The binder, a nanobody, covers a helical face of the probable flagellum biosynthesis repressor FlbT from Mesorhizobium japonicum, along with a long, proline-rich loop near the target's C-terminus. Leucine, methionine and phenylalanine side chains lie among polar and charged residues on this face. All structures and effects described here come from a structure prediction model rather than measurement, and real binding may differ.

Target sequence: MTNTLKISLKPNEKIYINGAVIRVDRKVTIELMNDVQFLLESHVIQADQASTPLRQLYFIVQVMLINPAGADDAREMFRRSLPLLIASFEDAEICSALKQIDRMVGEDHIYEALKAIRSLYPLERRALGGNDDVPGAPRPLAVGARY

Starting binder: QVQLVESGGGMVQPGGSLRLSCAASGFTRGVYPMSWVRRAPGKGPEWVSVIASRDGVTSYADSVEGRFTISRDNAKNTLYLQMNSLKPEDTALYYCARGLAYLLPAPAYWGQGTQVTVSS

The two are predicted to dock like this:
């Protein structure tokens, strides 16, 4: 039995559904009448916020959900990135979780994968030595957009 | 505090080789993959290669695979790119970056770049 889902949006808040970016001009409640993956603006990160390895992975995975035109490229980037991240962390809990995230992405459970990545941020912070990785002064040269 | 300084660029004929270095300072080790990115004249940045912080797991752009080799020496905090069989289309400013550089536009930290020019 499929349950519907009601989502409350504040004025000017965005929701991302299947490539559509919807902004409301006043407080509204929308009801999703079937199962669909979506992402609220509060859970979207921008490329300049992807300052740690797991936030970079998050950005790749979120593209699969919010940008269908880029989803195939994002899946290839994920395929290349996941073994690099597993090979970069010593923490067994992080590595085990990354393997579960790989299964979630392979099963097209992208929203669940995003939640799982966010849950790892405290562990990543510890692995990085307790430092928040705040980017240094921005350089004017930006690394270009992916396709 | 964190600094990345690239070196080893220069002019070379097609078919030639160069070895780029990236000296890192301000951090000793981390869980960060390290990357090379290049920017050709009139083009946007293109990732080239990435290497894990441990165990030598690597990935390459299709355009350079088989010709370029990324490596790192964690004891020296140094990243390398061996470039063989160079082509004119490899002409670019080459940067090292901390992190997965295919997340354009914002690796956390960048070098200033080293110029590679391949011409007859």
């Amino acid at each position: 039995m499929t349950n519907t889902l009601k989502i409350s949006l504040k004025p000017n808040e965005k929701i991302y559904i299947n490539g559509a970016v919807i902004r409301v001009d006043r407080k509204v409640t929308i009801e999703l009448m079937n199962d669909v993956q979506f992402l609220l603006e509060s859970h979207v990160i921008q490329a300049d916020q992807a300052s740690t390895p797991l936030r970079q992975l998050y950005f790749i995975v979120q593209v699969m959900l919010i940008n269908p035109a880029g989803a195939d490229d994002a899946r290839e980037m994920f395929r290349r990135s996941l073994p690099l991240l597993i090979a970069s962390f010593e923490d067994a809990e992080i590595c085990s979780a990354l393997k579960q995230i790989d299964r979630m992405v392979g099963e097209d459970h992208i929203y669940e994968a995003l939640k799982a990545i966010r849950s790892l941020y405290p562990l990543e912070r510890r692995a990085l030595g307790g430092n928040d990785d705040v980017p240094g002064a921005p350089r004017p040269l930006a690394v270009g957009a992916r396709y | 505090q964190v600094q990345l300084v690239e070196s080893g660029g220069g002019m070379v004929q097609p078919g030639g080789s160069l070895r780029l270095s990236c000296a890192a300072s301000g951090f000793t080790r981390g869980v960060y993959p390290m990357s090379w990115v290049r920017r050709a004249p009139g083009k946007g940045p293109e990732w080239v290669s990435v290497i894990a912080s441990r165990d030598g797991v690597t990935s390459y752009a299709d355009s350079v695979e088989g010709r370029f080799t990324i490596s790192r020496d964690n004891a020296k905090n140094t990243l390398y790119l061996q470039m063989n069989s160079l082509k004119p289309e490899d002409t670019a400013l080459y940067y090292c970056a901390r992190g997965l550089a295919y997340l354009l536009p914002a690796p956390a930290y960048w070098g200033q770049g080293t110029q590679v020019t391949v011409s007859s």

Numbering is sequential along each chain, with no antibody scheme. Each step mutates the reference, the best design so far, which is initially the starting binder.

## Step 1: positions 53, 102 and 109

Mutating serine 53, tyrosine 102 and tyrosine 109 to threonine is predicted to impair binding, though with some doubt. In CDR2, position 53 loses its hydrogen bonds to target Ser88. In CDR3, the short threonines give up the tyrosines' contacts with target Met77, Ser81 and Pro135, and the pose shifts. Any of these losses could be responsible.

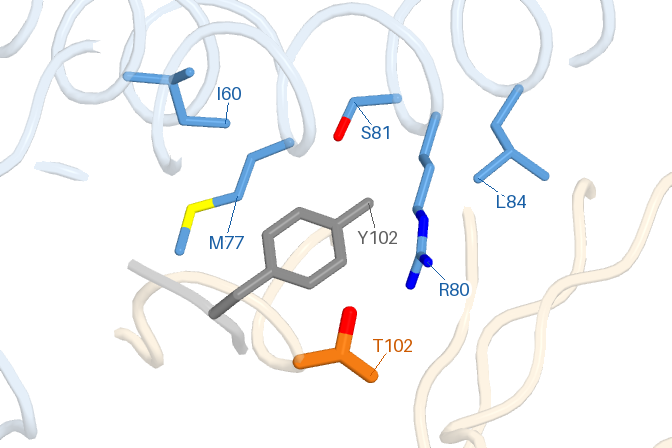
Tyrosine 102 (gray) to threonine (orange), with target Met77, Arg80 and Ser81 in blue. Each close-up shows one of several predicted models, with close polar atoms joined by dashes; the description keeps to bonds found in a majority of the models.

## Step 2: position 31

Valine 31 to serine, in CDR1, leaves predicted binding about the same. Serine keeps the contact with target Leu128 but loses Phe89 as the binder shifts, suggesting that this hydrophobic contact is dispensable.

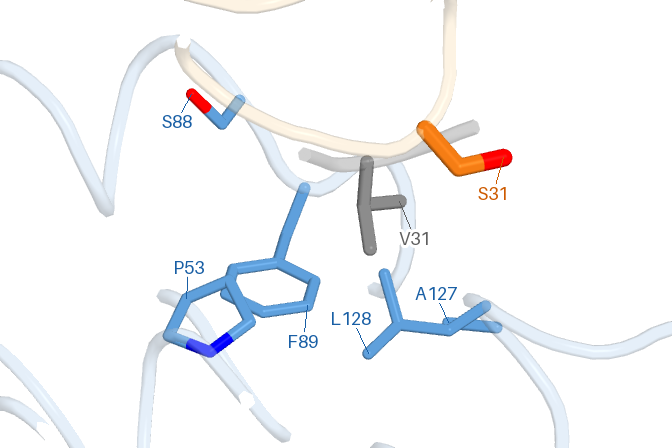
Valine 31 to serine, with target Phe89 and Leu128.

## Step 3: positions 102 and 106

Tyrosine 102 to phenylalanine with alanine 106 to leucine has little predicted effect on binding. Without its hydroxyl, the ring loses a hydrogen bond to target Ser81 but stays against it and Met77, and adds Arg80. Binder Leu106 trades target Asp48 for Ala47 and Phe59.

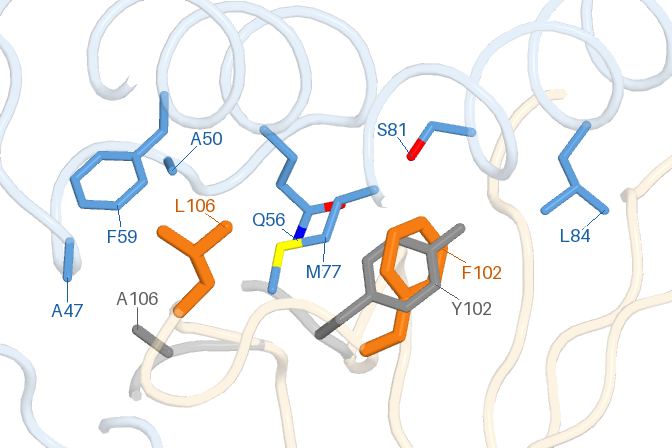
Tyrosine 102 to phenylalanine and alanine 106 to leucine, with target Phe59, Met77 and Ser81.

## Step 4: positions 102 and 108

Predicted binding holds steady with tyrosine 102 to valine and alanine 108 to isoleucine. Valine touches target Ile60 and Met77 and leaves Ser81, so a ring appears optional here. Isoleucine extends from target Ser51 to Asp48, Ala50 and Pro135, but the shifted binder loses hydrogen bonds to Arg80, perhaps offsetting that gain.

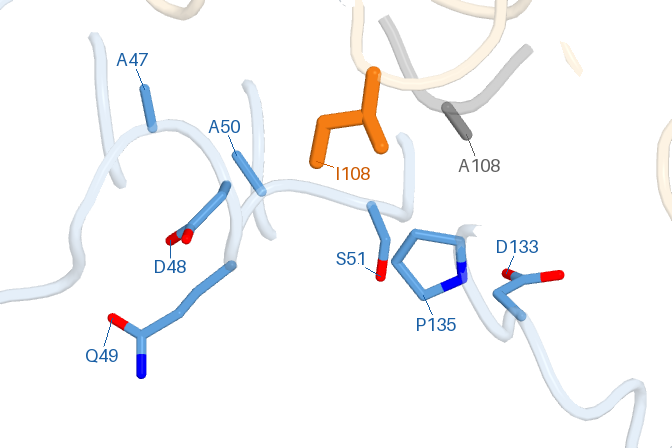
Alanine 108 to isoleucine, with target Asp48, Ala50, Ser51 and Pro135.

## Step 5: position 106

Alanine 106 to leucine alone is predicted to leave binding unchanged. The longer side chain exchanges target Asp48 for Ala47, Gln56 and Phe59. The binder also moves, and its Val57 comes away from target Leu84, so the added packing may have a cost elsewhere.

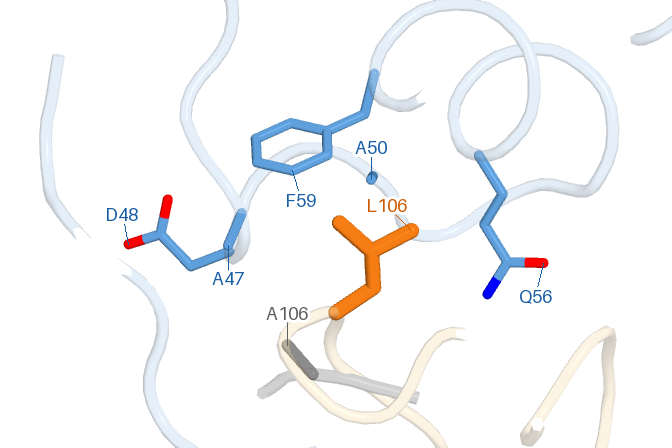
Alanine 106 to leucine, with target Ala47, Gln56 and Phe59.

## Step 6: positions 32, 53 and 100

Together, tyrosine 32 to isoleucine, serine 53 to lysine and leucine 100 to glutamine are predicted to impair binding. In a shifted pose, isoleucine retains target Pro53 and Leu128. Lysine gains a salt bridge to target Glu90 but loses the hydrogen bonds to Ser88, while glutamine leaves target Ser81 and Leu85 and bonds to the Pro53 backbone. The new polar contacts may not repay what is lost.

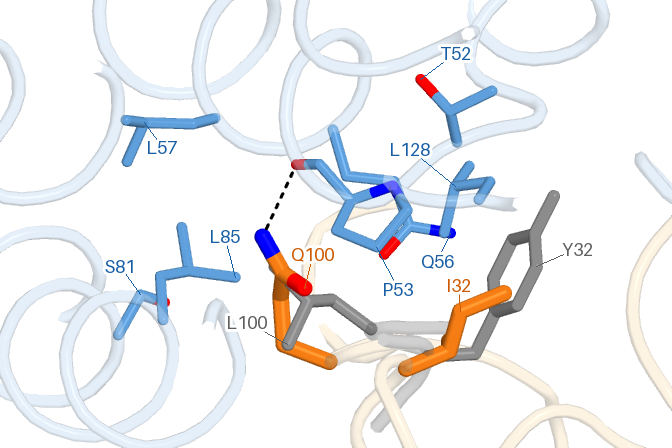
Leucine 100 to glutamine and tyrosine 32 to isoleucine, with target Pro53, Gln56, Leu85 and Leu128.

## Step 7: positions 32, 104 and 105

Tyrosine 32 to valine, leucine 104 to tyrosine and proline 105 to glycine make no clear difference to predicted binding. Valine still meets target Pro53 and Leu128. The pose changes, with position 104 moving from target Val143 to Phe59, Val63 and Met77, while glycine loses the proline's contact with Ala47.

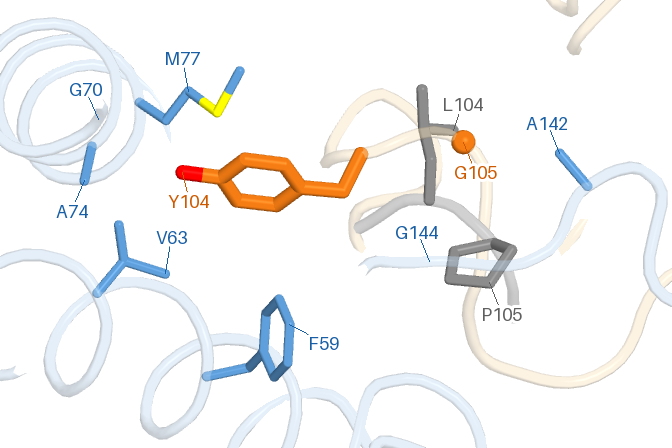
Leucine 104 to tyrosine and proline 105 to glycine, with target Phe59, Val63 and Met77.

## Step 8: positions 32 and 53

Tyrosine 32 to serine plus serine 53 to glutamine is predicted to impair binding. Binder Ser32 only grazes target Pro53 and Leu128, where the ring lay. Glutamine keeps the backbone hydrogen bond to target Ser88 but lacks the one made by serine's side chain. Lost hydrophobic cover at 32 or extra bulk at 53 could explain the result.

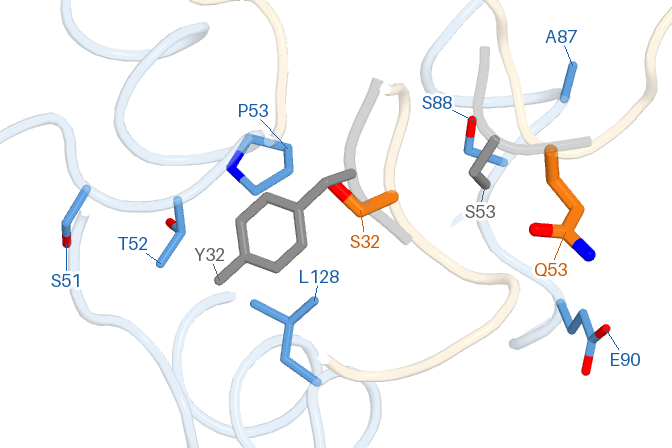
Tyrosine 32 to serine and serine 53 to glutamine, with target Pro53, Ser88 and Leu128.

## Step 9: position 32

With tyrosine 32 to phenylalanine, predicted binding stays level. Either ring rests against target Pro53 and Leu128, so the hydroxyl seems to contribute little in this reference.

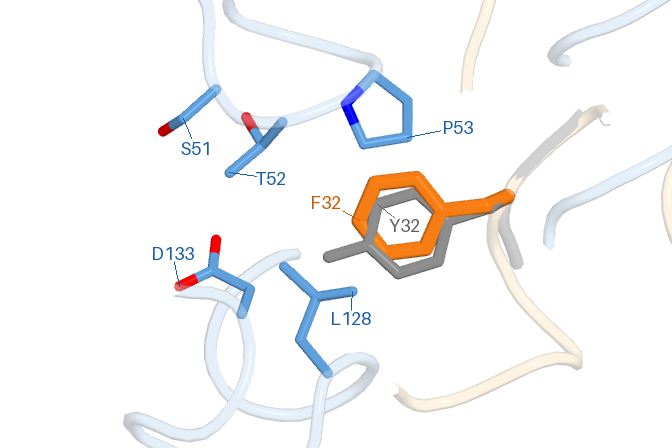
Tyrosine 32 to phenylalanine, with target Pro53 and Leu128.

## Step 10: positions 31, 104 and 105

Valine 31 to alanine, leucine 104 to proline and proline 105 to glutamate are together neutral for predicted binding. Alanine keeps target Phe89 and Leu128. The new proline exchanges packing against target Val143 for backbone hydrogen bonds with Leu141 and Ala142, and position 105 moves from Ala47 to Ala142 and Gly144. Losses elsewhere, including binder Trp47 against target Arg80, may balance these gains.

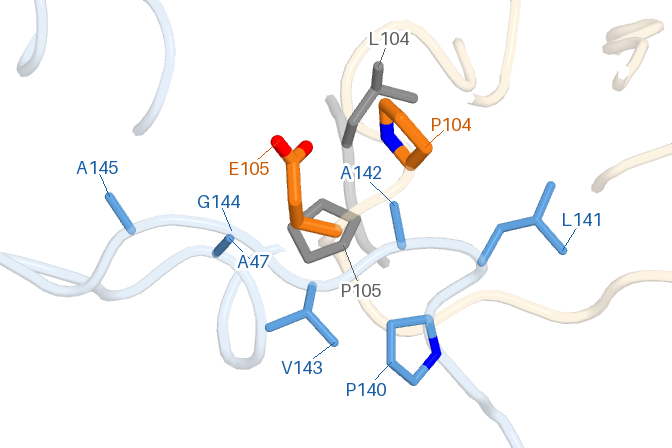
Leucine 104 to proline and proline 105 to glutamate, with target Leu141, Ala142 and Gly144.

## Step 11: positions 102 and 104

Tyrosine 102 to phenylalanine with leucine 104 to proline is predicted to improve binding, and both enter the reference. The ring gives up its hydrogen bond to target Ser81 but adds Arg80 and Leu84, and binder Leu100 now reaches Leu84 too. Proline loses target Val143 and only brushes Met77. Each mutation has appeared in a neutral step, so the benefit may depend on their pairing, perhaps with proline shaping CDR3 for closer hydrophobic packing.

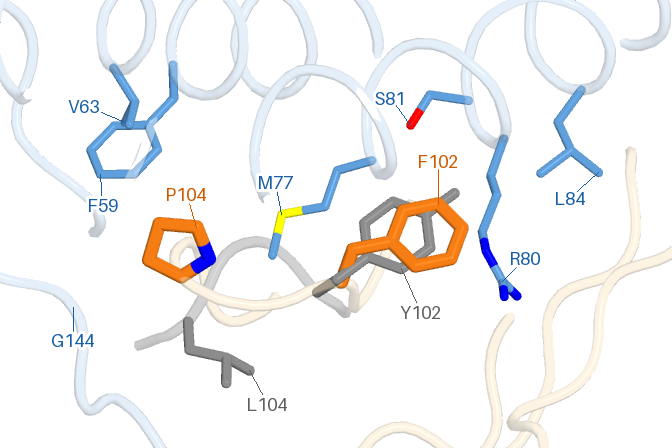
Tyrosine 102 to phenylalanine and leucine 104 to proline, with target Met77, Arg80, Ser81 and Leu84.

## Step 12: positions 53, 103 and 105

Serine 53 to alanine, leucine 103 to isoleucine and proline 105 to glutamate are predicted to improve binding, and all are carried forward. Alanine loses the hydroxyl's hydrogen bond but keeps the backbone bond to target Ser88. Where leucine hardly reached target Met77, isoleucine sits against Gln56 and Phe59. Position 105 leaves Phe59 for Ala142 and Gly144 in the target loop, without a salt bridge. The individual contributions cannot be separated.

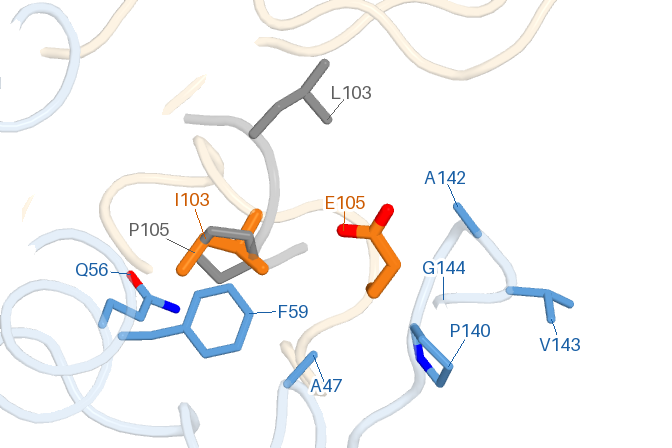
Leucine 103 to isoleucine and proline 105 to glutamate, with target Gln56, Phe59, Ala142 and Gly144 and the old binder overlaid on the new pose.

## Step 13: positions 33 and 100

Combining proline 33 to leucine with leucine 100 to phenylalanine is predicted to impair binding. Leucine adds target Pro53 and Leu84 to its Ser88 contact, and phenylalanine adds Pro53, Gln56 and Ser81 to Leu84 and Leu85. Binder Tyr32, however, loses target Pro53. The larger side chains may crowd an already filled space.

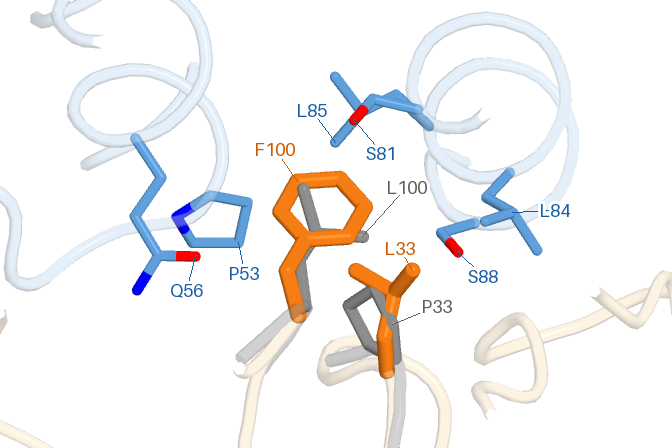
Proline 33 to leucine and leucine 100 to phenylalanine, with target Pro53, Leu84 and Leu85.

## Step 14: position 108

Alanine 108 to proline leaves predicted binding much as it is. Proline, which has no amide hydrogen, loses the backbone bond with target Arg139 and lies against Ser51 instead. New CDR1 contacts with target Leu128 and Phe89 may compensate.

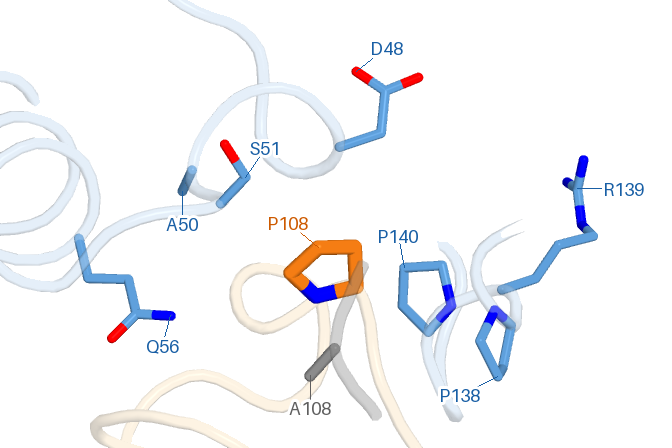
Alanine 108 to proline, with target Ser51 and Arg139.

## Step 15: positions 101 and 107

Alanine 101 to tyrosine and proline 107 to isoleucine, both in CDR3, are predicted to impair binding. Alanine grazed target Gln56, and tyrosine finds no stable partner. Isoleucine touches target Leu141 in place of Asp48, Pro138 and Arg139. Losing the proline may also loosen the binder's loop.

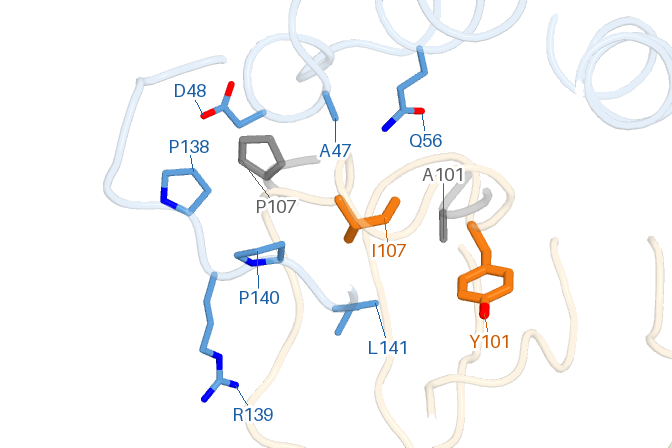
Alanine 101 to tyrosine and proline 107 to isoleucine, with target Asp48, Gln56, Pro138 and Leu141.

## Step 16: position 98

No appreciable change in binding is predicted for arginine 98 to tyrosine. Arginine only skims target Asn131 and Asp132, and tyrosine only Asp132, suggesting that the positive charge matters little.

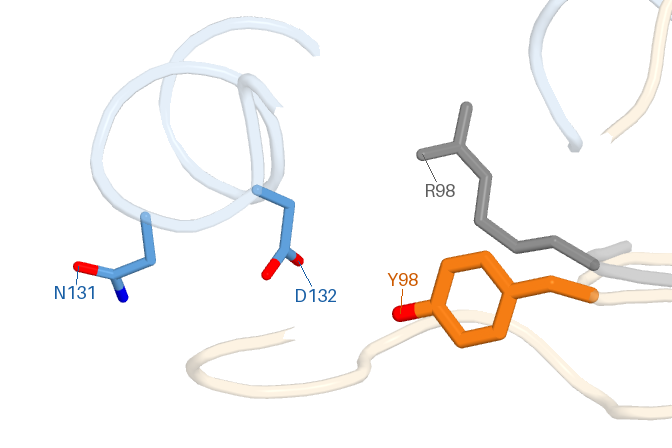
Arginine 98 to tyrosine, with target Asn131 and Asp132.

## Step 17: positions 33, 51 and 54

Proline 33 to histidine, isoleucine 51 to methionine and arginine 54 to isoleucine are predicted to impair binding severely. In the reference, the proline meets target Ser88, the isoleucine grazes Leu84, and the arginine runs along Ala87 to Glu90, hydrogen bonding to the target backbone. The mutant cannot be placed reliably, so its contacts cannot identify the cause.

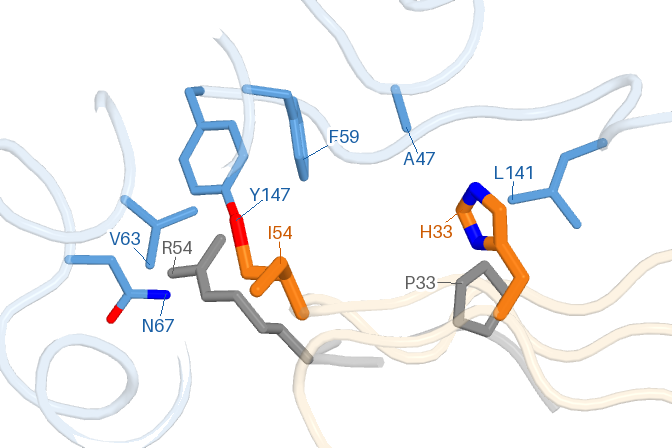
Arginine 54 to isoleucine and proline 33 to histidine, with target Phe59, Val63 and Leu141 and the old binder overlaid on the new pose.

## Step 18: position 55

Aspartate 55 to isoleucine, in CDR2, is predicted to improve binding and joins the reference. Both residues touch target Ala87, but isoleucine adds a backbone hydrogen bond with it. A hydrophobic side chain plausibly suits alanine's methyl group better than a carboxylate, which is costly to shield from water.

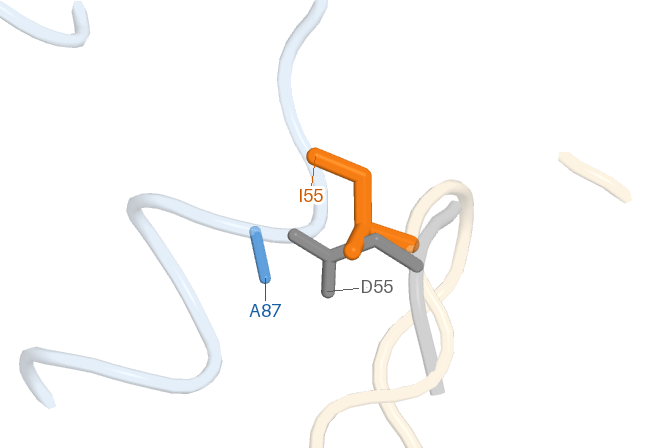
Aspartate 55 to isoleucine, with target Ala87.

## Step 19: positions 106 and 108

Alanine 106 to leucine with alanine 108 to proline gives about the same predicted binding. Leucine trades target Ala50 for Ala47, Gln56 and Phe59, while proline gives up the backbone bond with Arg139 and meets Ser51. Added packing and lost hydrogen bonding may cancel.

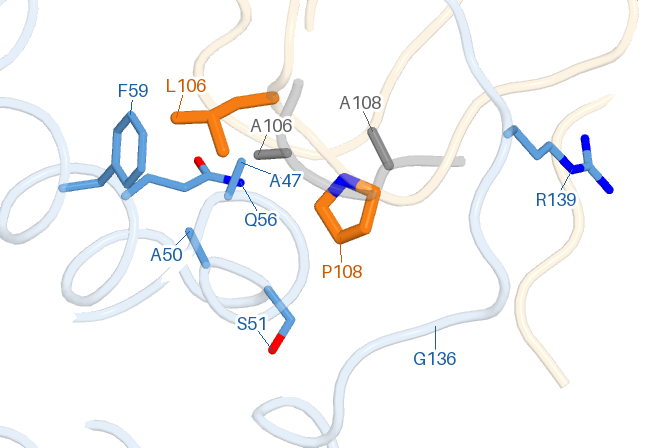
Alanine 106 to leucine and alanine 108 to proline, with target Ser51, Phe59 and Arg139.

## The resulting design

The best design is the reference from step 18, predicted to bind far better than the start. It carries serine 53 to alanine, aspartate 55 to isoleucine, tyrosine 102 to phenylalanine, leucine 103 to isoleucine, leucine 104 to proline and proline 105 to glutamate.

Final binder: QVQLVESGGGMVQPGGSLRLSCAASGFTRGVYPMSWVRRAPGKGPEWVSVIAARIGVTSYADSVEGRFTISRDNAKNTLYLQMNSLKPEDTALYYCARGLAFIPEAPAYWGQGTQVTVSS

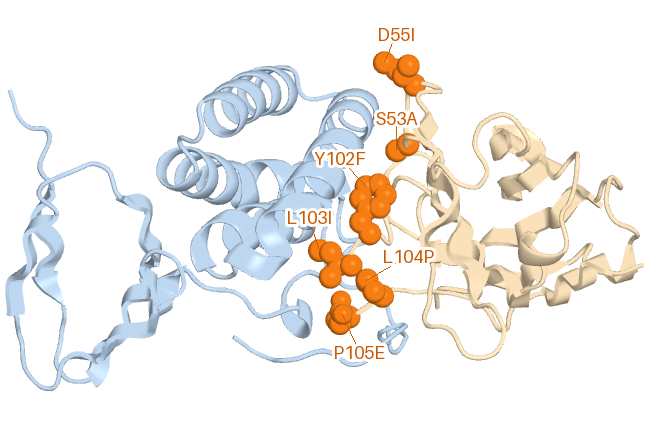
The final complex, with the target pale blue, the binder pale orange and the mutated side chains as orange spheres.

## What FlbT wants from a binder

The predictions favor hydrophobic side chains against the helices: binder Leu100 on target Leu84 and Leu85, binder Phe102 between target Met77 and Leu84, and binder Ile103 on target Phe59 and Ile60. In CDR2, they favor a small residue at 53 beside target Ser88, a retained arginine at 54, and isoleucine at 55 beside target Ala87, the only gain traced to a single mutation.

Backbone hydrogen bonds from binder Pro104, Ala108 and Trp110 hold the target's long loop, with binder Glu105 alongside. Binder Ser59, Tyr60 and Asp62 make polar contacts with target Arg80, though no step tests them. Binder position 32 accepts an aromatic ring or valine.

Extra bulk at binder positions 106 and 108 brings no predicted gain. The changes to avoid, each seen only in combination, are larger residues at 53, serine at 32, threonine at 102, tyrosine at 101, methionine at 51, and the tested replacements of Pro33, Arg54, Leu100 and Pro107.